# Design review: an antibody Fv against a KTSC domain-containing protein

The binder covered a mostly helical surface on a KTSC domain-containing protein from Erythrobacteraceae. That surface combined small and hydrophobic side chains with a run of charged and polar ones, and extended into the neighbouring loops. All structures and binding outcomes here were predicted by computation, and none was measured in an experiment.

Target sequence: MLRATFSSSAISSASYNPVTGGLHIVFTSGRGYDFCGVPEAVWRGLCSAGSTGTFYNEVIRDHYQC

Starting binder: VH: QVQLQESGPGLVKPSETLSLTCTVSGGSINSGLYFSGWIRQPPGKGLEWIGSIYNLGSTKYNPSLKSRVTISVDTSKNQFSLKMNSMTAADTAVYYCARREIIFGTGGGGVGVGGYQYWGQGTLVTVSS VL: QSALTQPPSVSGAPGQRVAISCTGSSANIGDSYHFHWYQQLPRTAPKLLIYGNDKRPSGVPDRFSGSQSGTSASLVITGLQPEDEADYFCQSLDDSLRANVFGTGTKVTVL

In silico complex, binder last:
């Protein structure tokens, strides 16, 4: 289980299971969401994004629904 | 080098469905992390994003068009397509297919989604009664 | 509709510097600050000119530069050339619509 925290105004933290492709994102609202089948390259992209919120909204949001 | 080419009818009757296809060459539509999109431009006017498909199945659409737009992929033909229902004269435009890629940056830029680097040459679709 | 606003036109003599603004509303751009710019020559497809606010694709001359401040972006052309006469469009994510949006477009005229 890989974990990251962010200084984004929208996303507080995330955890990723590279075996299953499971991704959990916790938003600054305190709400958490689960995503499925996420490639590890996408996880690495989220952690390295110039804008975490933009990367989430364009690459992850609505794309990896369980 | 990736190349895109639109194909489909140049004339559509009002209320009918537009069907356009974009053929991808120089690369597989079946691999990579990228967005296959459609943008249109009415004559003498600006660009309007129609929508995109990501990772062969995940779609996003312009909210003003969402109710009548479908974007899909045919991996066996290395193509993606646009269907737009209920066409009107206001839909007359040049239609472009285009592609964005995720950029795994080095240095100060970080990872992001690039702009539309690859464009087809565009196809004029006229809606005429 | 939340469009990115650009001036309808700008002009300059050869060798001059021109700047094109791209302004989004703060409600729509959110914390997404990635702007892209496209050049469209007459009767051609748009060509990516700047991506990720300030990066040039291979083959784009360094007289084109981009920057971002808040919910606004700017494209600067230095050493203006006759071949720079074209339409220029910005593009960004509209966070509230969860949709990509293009700017209204700017015609650059070289005097």
């Amino acid at each position: 289980m890989l974990r990251a925290t962010f200084s984004s105004s929208a996303i507080s933290s995330a955890s990723y299971n590279p075996v299953t492709g499971g991704l959990h994102i916790v938003f600054t609202s305190g709400r958490g969401y689960d995503f499925c089948g996420v490639p590890e390259a996408v996880w690495r992209g989220l952690c390295s994004a110039g804008s975490t919120g933009t990367f989430y909204n364009e690459v992850i949001r609505d794309h990896y629904q369980c | 080098q990736v190349q895109l080419q639109e194909s489909g009818p140049g004339l559509v009757k009002p209320s009918e469905t537009l069907s356009l296809t974009c053929t991808v060459s120089g690369g597989s539509i079946n691999s990579g992390l990228y967005f296959s999109g459609w943008i249109r431009q009415p004559p003498g006017k600006g660009l309007e994003w129609i929508g995109s498909i990501y990772n062969l199945g995940s779609t996003k659409y312009n909210p003003s068009l969402k109710s009548r737009v479908t974007i899909s992929v045919d991996t066996s033909k290395n193509q993606f397509s646009l269907k737009m229902n209920s066409m009107t004269a206001a839909d007359t435009a040049v239609y472009y297919c285009a592609r964005r890629e995720i950029i795994f940056g080095t240095g100060g830029g970080g990872v992001g989604v690039g702009g539309y680097q690859y464009w087809g040459q565009g196809t004029l679709v006229t809606v005429s009664s | 509709q939340s469009a990115l606003t650009q001036p309808p036109s700008v002009s300059g003599a050869p060798g001059q510097r021109v700047a094109i603004s791209c302004t989004g509303s703060s409600a729509n751009i959110g914390d997404s600050y990635h702007f892209h710019w496209y050049q469209q020559l007459p009767r051609t497809a748009p060509k990516l000119l700047i991506y990720g606010n300030d990066k040039r694709p291979s083959g784009v001359p360094d007289r084109f530069s981009g920057s971002q401040s808040g919910t606004s972006a700017s494209l600067v052309i230095t050493g203006l050339q006759p071949e720079d006469e074209a339409d220029y469009f910005c593009q960004s994510l509209d966070d509230s619509l969860r949709a990509n949006v293009f700017g209204t477009g700017t015609k650059v005229t070289v005097l």

Residues prefixed H: or L: belong to the binder's heavy or light chain, and unprefixed residues to the target. Numbering is sequential along each chain rather than by an antibody scheme.

## The His63 edge and the Ser48 turn

The first mutant changed H:Ser58 to Thr in CDR-H2. The serine had rested against His63 and hydrogen-bonded to it and to the Asp62 backbone. With threonine in place, the binder was predicted to bind about as well as the start, which remained the current lead. Threonine still touched His63 and bonded to its backbone, while H:Lys60 gained a salt bridge with Asp62, apparently an even trade.

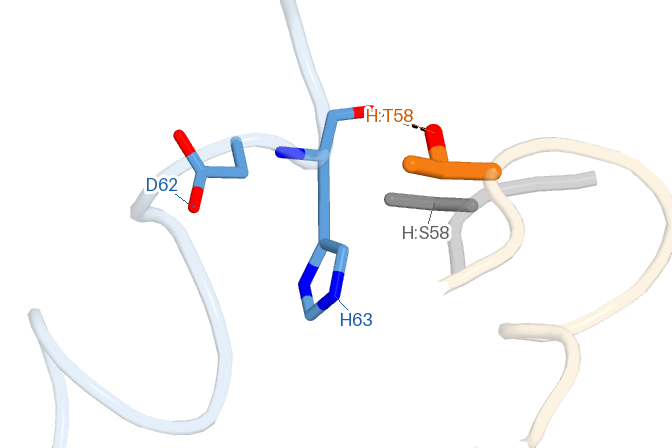
H:Ser58 to Thr beside Asp62 and His63, with the old side chain gray, the new one orange and target residues blue. The close-ups each come from a single predicted structure, whose polar contacts are dashed; some don't hold up in repeat predictions, and the text doesn't count them.

The next mutant combined H:Val111 to Gly in CDR-H3 with L:His34 to Asn in CDR-L1. The valine had touched Gly45, Ser48 and Phe55, with backbone-to-backbone hydrogen bonds to Ser48 and Gly50; the histidine had touched Ser51 and Thr54. In modelled binding this variant outperformed the current lead, and both edits were carried forward.

Glycine kept both backbone bonds, while asparagine touched Thr54 and hydrogen-bonded to Glu58. Elsewhere, H:Ile102 reached Phe55, H:Phe104 reached Gly45 and H:Tyr54 reached Val59. Removing the valine may have let its neighbours settle closer, but the two edits' contributions could not be separated.

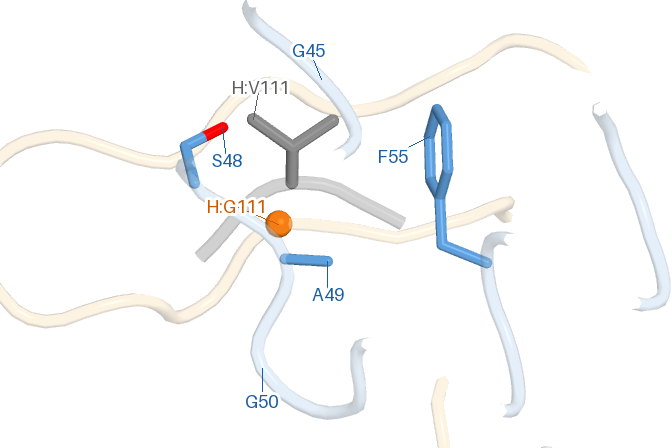
H:Val111 to Gly with Gly45, Ser48, Ala49, Gly50 and Phe55.

H:Ser58 to Met came together with L:Tyr33 to Phe. The serine had touched and hydrogen-bonded to His63, and the tyrosine's backbone had bonded to Thr54. Adding the pair was expected to leave binding about the same, and neither edit was kept. Methionine lay against His63 without the hydrogen bond, while phenylalanine preserved the backbone bond, which needed no ring hydroxyl. The H:Lys60 contact with His63 and the H:Gly105 bond to Ser48 disappeared at no evident net cost.

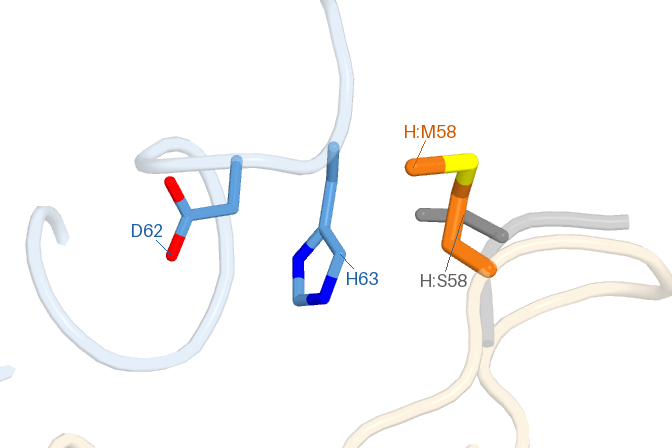
H:Ser58 to Met beside Asp62 and His63.

H:Gly109 to Trp altered a CDR-H3 residue that had only grazed Ser48, Ala49 and Gly50. Against the current lead, it kept predicted affinity near baseline and was not adopted. Tryptophan found no lasting target contact, so its large ring probably added little buried surface. The L:Tyr33 backbone bond to Thr54 was lost.

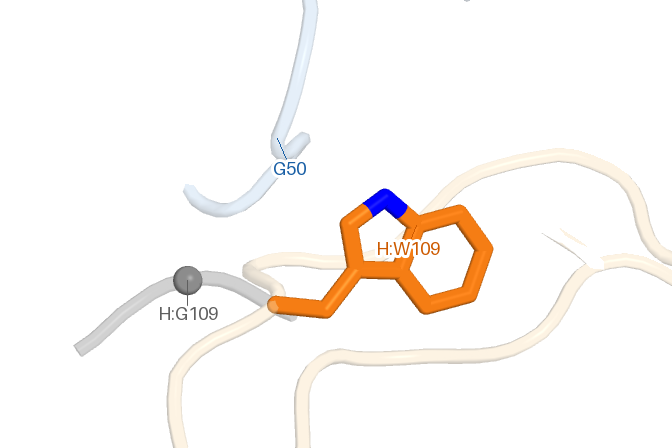
H:Gly109 to Trp near Gly50, with the old binder laid onto the new pose.

## CDR-H1 and Pro39

H:Gly32 to Pro replaced a residue with no stable target contact. With proline in place, the binder was predicted to bind better, and this mutant became the current lead. The new ring sat against Pro39, although H:Tyr54 lost touch with Val59. Proline plausibly supplied a small nonpolar contact while restricting the loop's flexibility.

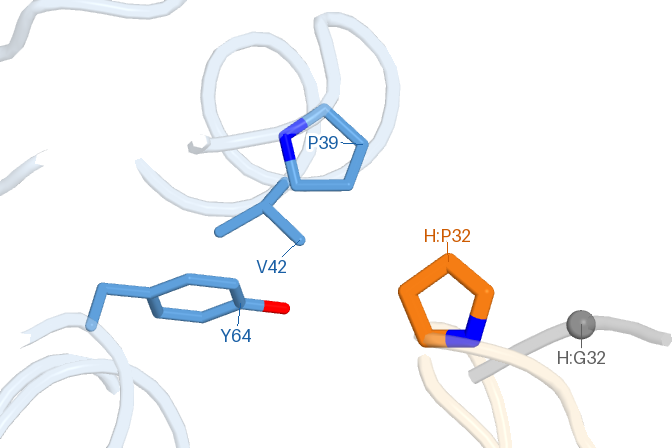
H:Gly32 to Pro with Pro39, Val42 and Tyr64, the old binder superimposed on the new pose.

## CDR-H3 along the helices

H:Phe104 to Tyr added a hydroxyl to a ring that had lain across Ala41, Arg44 and Gly45. This variant's computed binding fell far below the current lead's, and it was dropped. Tyrosine retained all three contacts and added hydrogen bonds to Arg44 and the Ala41 backbone, so the contacts did not explain the loss. One possibility was that stripping water from the hydroxyl cost more than those bonds repaid.

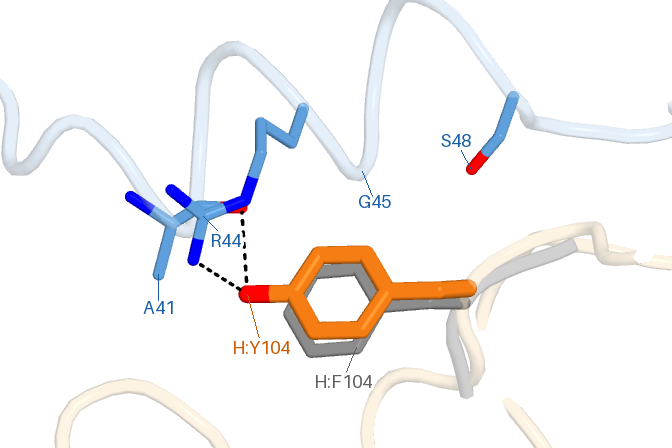
H:Phe104 to Tyr with Ala41, Arg44, Gly45 and Ser48.

Another mutant paired H:Gly110 to His with L:Gly30 to Asn. The heavy-chain glycine had brushed Ser48, Ala49 and Gly50, and the light-chain one had made no consistent contact. Adding these edits was expected to weaken binding, and both were left behind. Histidine only skimmed Ser48, asparagine met Ser9 and Ala10, and H:Gly105 lost its bond to Ser48. Either glycine may have permitted a useful loop shape, but neither edit was tested alone.

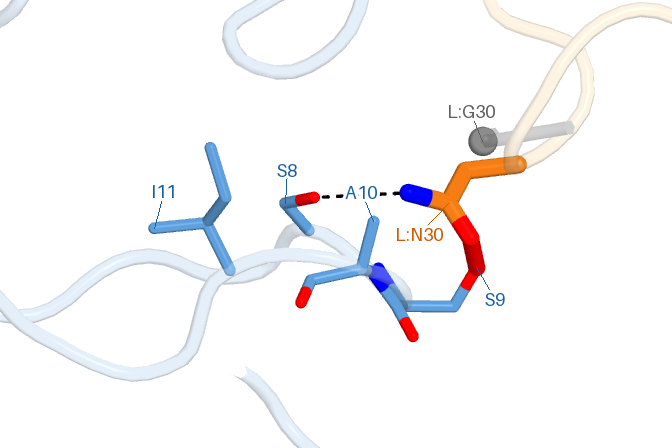
L:Gly30 to Asn beside Ser8, Ser9, Ala10 and Ile11.

H:Ile102 to Thr changed the side chain seated on Phe55 and Val59. Relative to the current lead, it sharply lowered predicted affinity and was rejected. No reliable bound arrangement emerged, so its contacts could not be read. A shorter, polar side chain was probably a poor match for this hydrophobic patch.

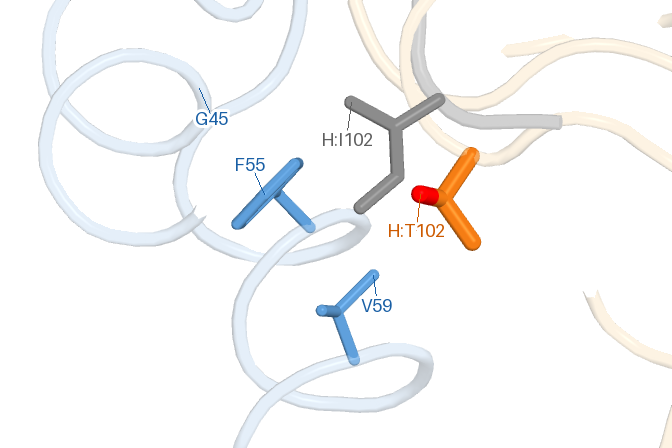
H:Ile102 to Thr with Gly45, Phe55 and Val59.

H:Gly105 to Ala put a methyl group on a residue whose backbone had hydrogen-bonded to Ser48. With alanine in place, the binder was modelled to bind worse, so glycine stayed. The bond gave way to a glancing contact, suggesting that even a methyl disturbed the backbone's approach.

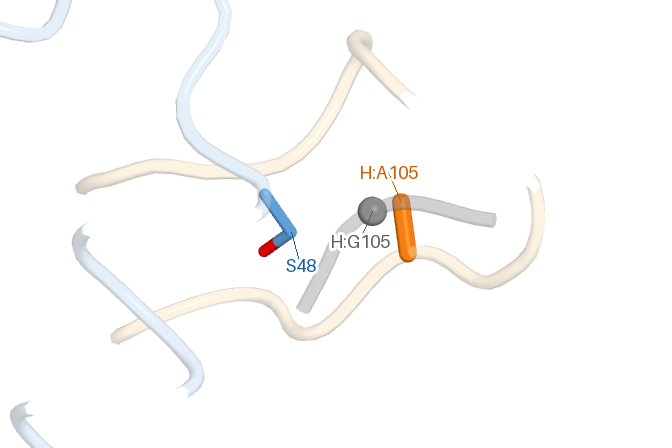
H:Gly105 to Ala beside Ser48.

H:Gly111 to Met revisited the residue bonded to the backbones of Ser48 and Gly50. In predicted binding, the variant greatly underperformed the current lead and was set aside. Only the Gly50 bond survived. H:Gly105 also lost its Ser48 bond and H:Phe104 left Ala41 and Arg44, though H:Tyr54 regained Val59. The long side chain seemed to displace much of CDR-H3.

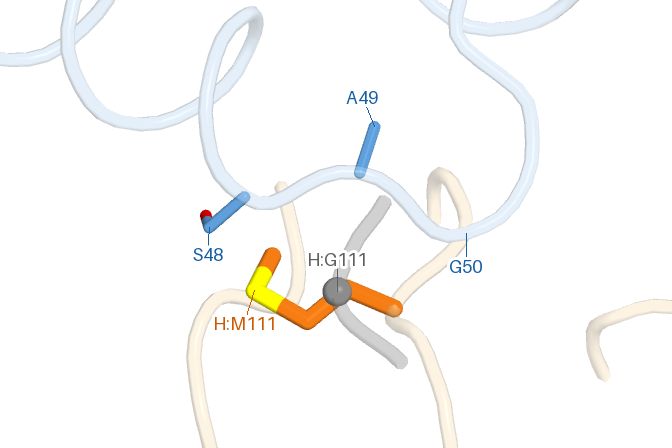
H:Gly111 to Met with Ser48, Ala49 and Gly50.

H:Gly111 to Leu placed a branched side chain at the same backbone-bonded position. With the current lead as baseline, it lowered computed affinity by a wide margin and was not retained. The binder could not be placed on the target with confidence. Together with methionine, and consistent with the earlier valine, this suggested little room for bulk here.

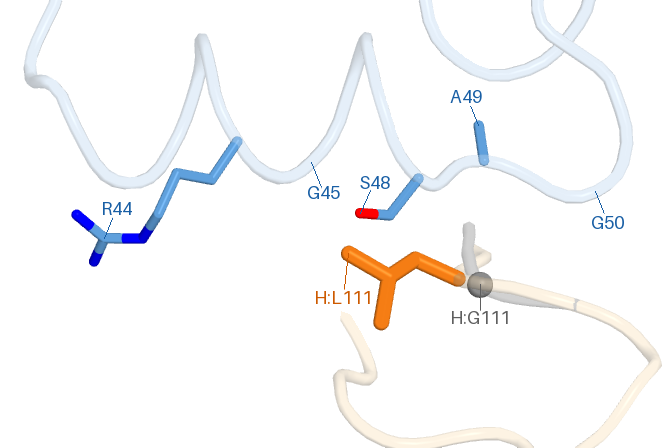
H:Gly111 to Leu with Arg44, Gly45, Ser48, Ala49 and Gly50.

## CDR-L3 at Asn57 and Glu58

L:Leu93 to Tyr enlarged a residue that had leaned on Glu58. Adding it was expected to tighten binding, and the mutant became the current lead. Tyrosine covered both Asn57 and Glu58. L:Asp95 gained contact with Asn57 and H:Lys60 packed against Asp62, while H:Phe35 lost Glu58. A broad ring with a polar tip may have suited this polar stretch of helix better than leucine.

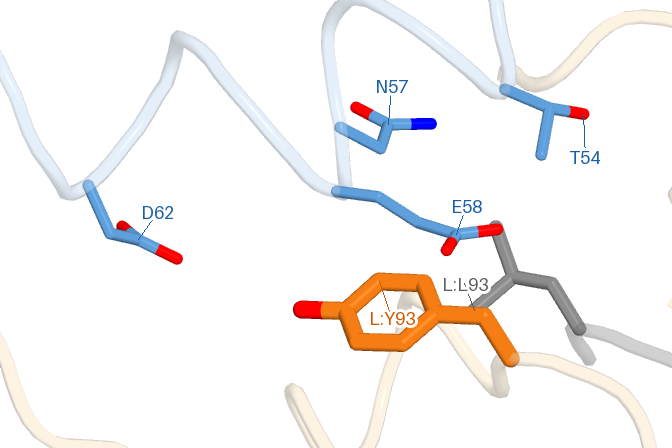
L:Leu93 to Tyr with Thr54, Asn57, Glu58 and Asp62.

## The CDR-H1 and CDR-H2 rim

H:Leu56 to Asn changed a CDR-H2 residue that had no persistent target contact. With asparagine in place, the binder was predicted to bind far worse, and leucine stayed. Asparagine only brushed Tyr64, but H:Tyr54 exchanged its Tyr64 hydrogen bond for bonds to His63 and the Glu58 backbone. H:Lys60 lost its packing and salt bridge with Asp62, while H:Pro32 picked up Ala41. Leucine may have helped hold its neighbours in position.

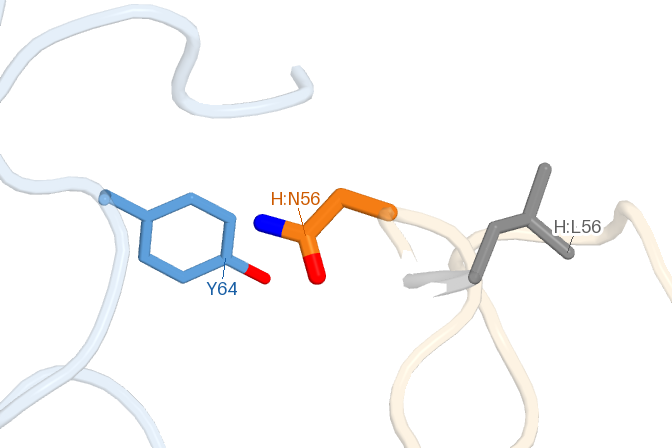
H:Leu56 to Asn near Tyr64, with the old binder overlaid on the new pose.

H:Pro32 to Gly removed the ring resting on Pro39. This variant's modelled binding trailed the current lead's by a large margin, so proline was kept. Glycine had no lasting contact, H:Phe104 lost Arg44 and L:Asp95 lost Asn57, although the L:Asp31 backbone gained a bond to Thr54. The reversal supported the idea that proline both contacted the target and steadied its loop.

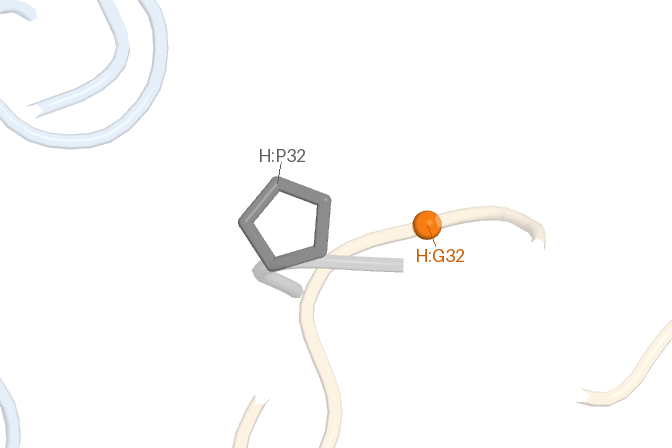
H:Pro32 to Gly, with the old binder laid onto the new pose and no target residue close enough to draw.

H:Ser58 to His replaced the serine that touched and hydrogen-bonded to His63. Against the current lead, it lowered predicted affinity and was not carried forward. Histidine touched His63 and bonded to its backbone, but H:Lys60 lost its packing and salt bridge with Asp62, and L:Arg98 stopped packing against Arg61. Since threonine and, in a paired edit, methionine had been tolerated, the rigid ring seemed a likelier cause than size alone.

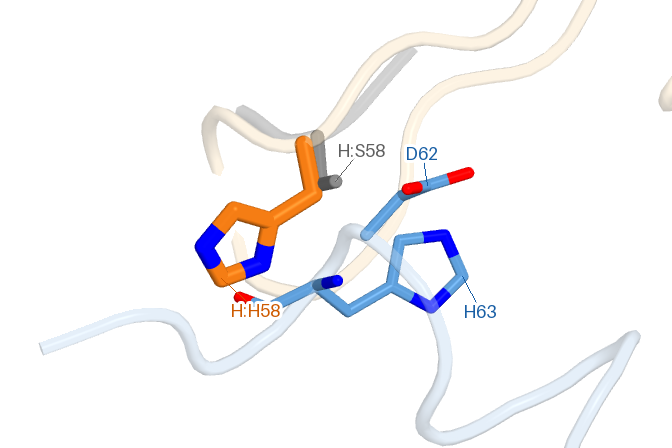
H:Ser58 to His beside Asp62 and His63.

## The whole interface

The best design carried H:Gly32 to Pro, H:Val111 to Gly, L:His34 to Asn and L:Leu93 to Tyr. It was predicted to bind far better than the start, and its interface was modelled with confidence.

Final binder: VH: QVQLQESGPGLVKPSETLSLTCTVSGGSINSPLYFSGWIRQPPGKGLEWIGSIYNLGSTKYNPSLKSRVTISVDTSKNQFSLKMNSMTAADTAVYYCARREIIFGTGGGGGGVGGYQYWGQGTLVTVSS VL: QSALTQPPSVSGAPGQRVAISCTGSSANIGDSYNFHWYQQLPRTAPKLLIYGNDKRPSGVPDRFSGSQSGTSASLVITGLQPEDEADYFCQSYDDSLRANVFGTGTKVTVL

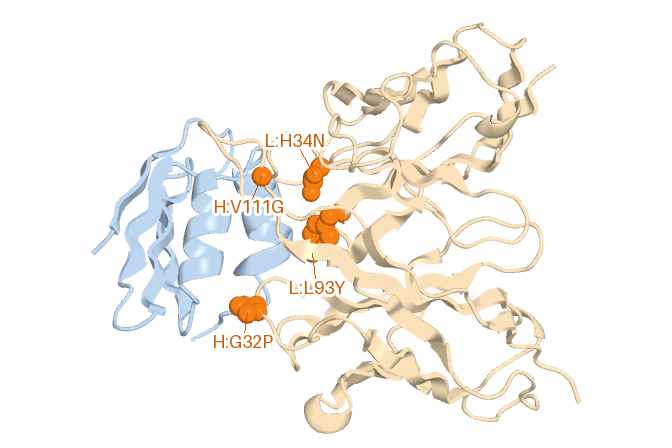
The final complex, with the target pale blue, the binder pale orange and side chains that differ from the start as orange spheres.

The predictions favored a hydrophobic centre, with H:Ile102 on Phe55 and Val59 and H:Phe104 across Ala41, Arg44 and Gly45. Beside it, they favored glycines at H:105 and H:111, both bonding through the backbone to Ser48 and the latter also to Gly50. Proline suited H:32 opposite Pro39, and tyrosine suited L:93 over Asn57 and Glu58. L:Asn34 sat on Thr54, though its own contribution was never isolated.

At the polar end, the best model paired H:Arg100 with Glu58, H:Lys60 and L:Arg98 with Asp62, L:Asp95 with Arg61, and H:Tyr54 with His63 and Tyr64; none of these was edited. Serine sufficed at H:58, and leucine was preferred to asparagine at H:56 despite lacking a steady contact. The predictions argued against added polarity at H:102 or H:104, added bulk at H:105 or H:111, and histidine at H:58.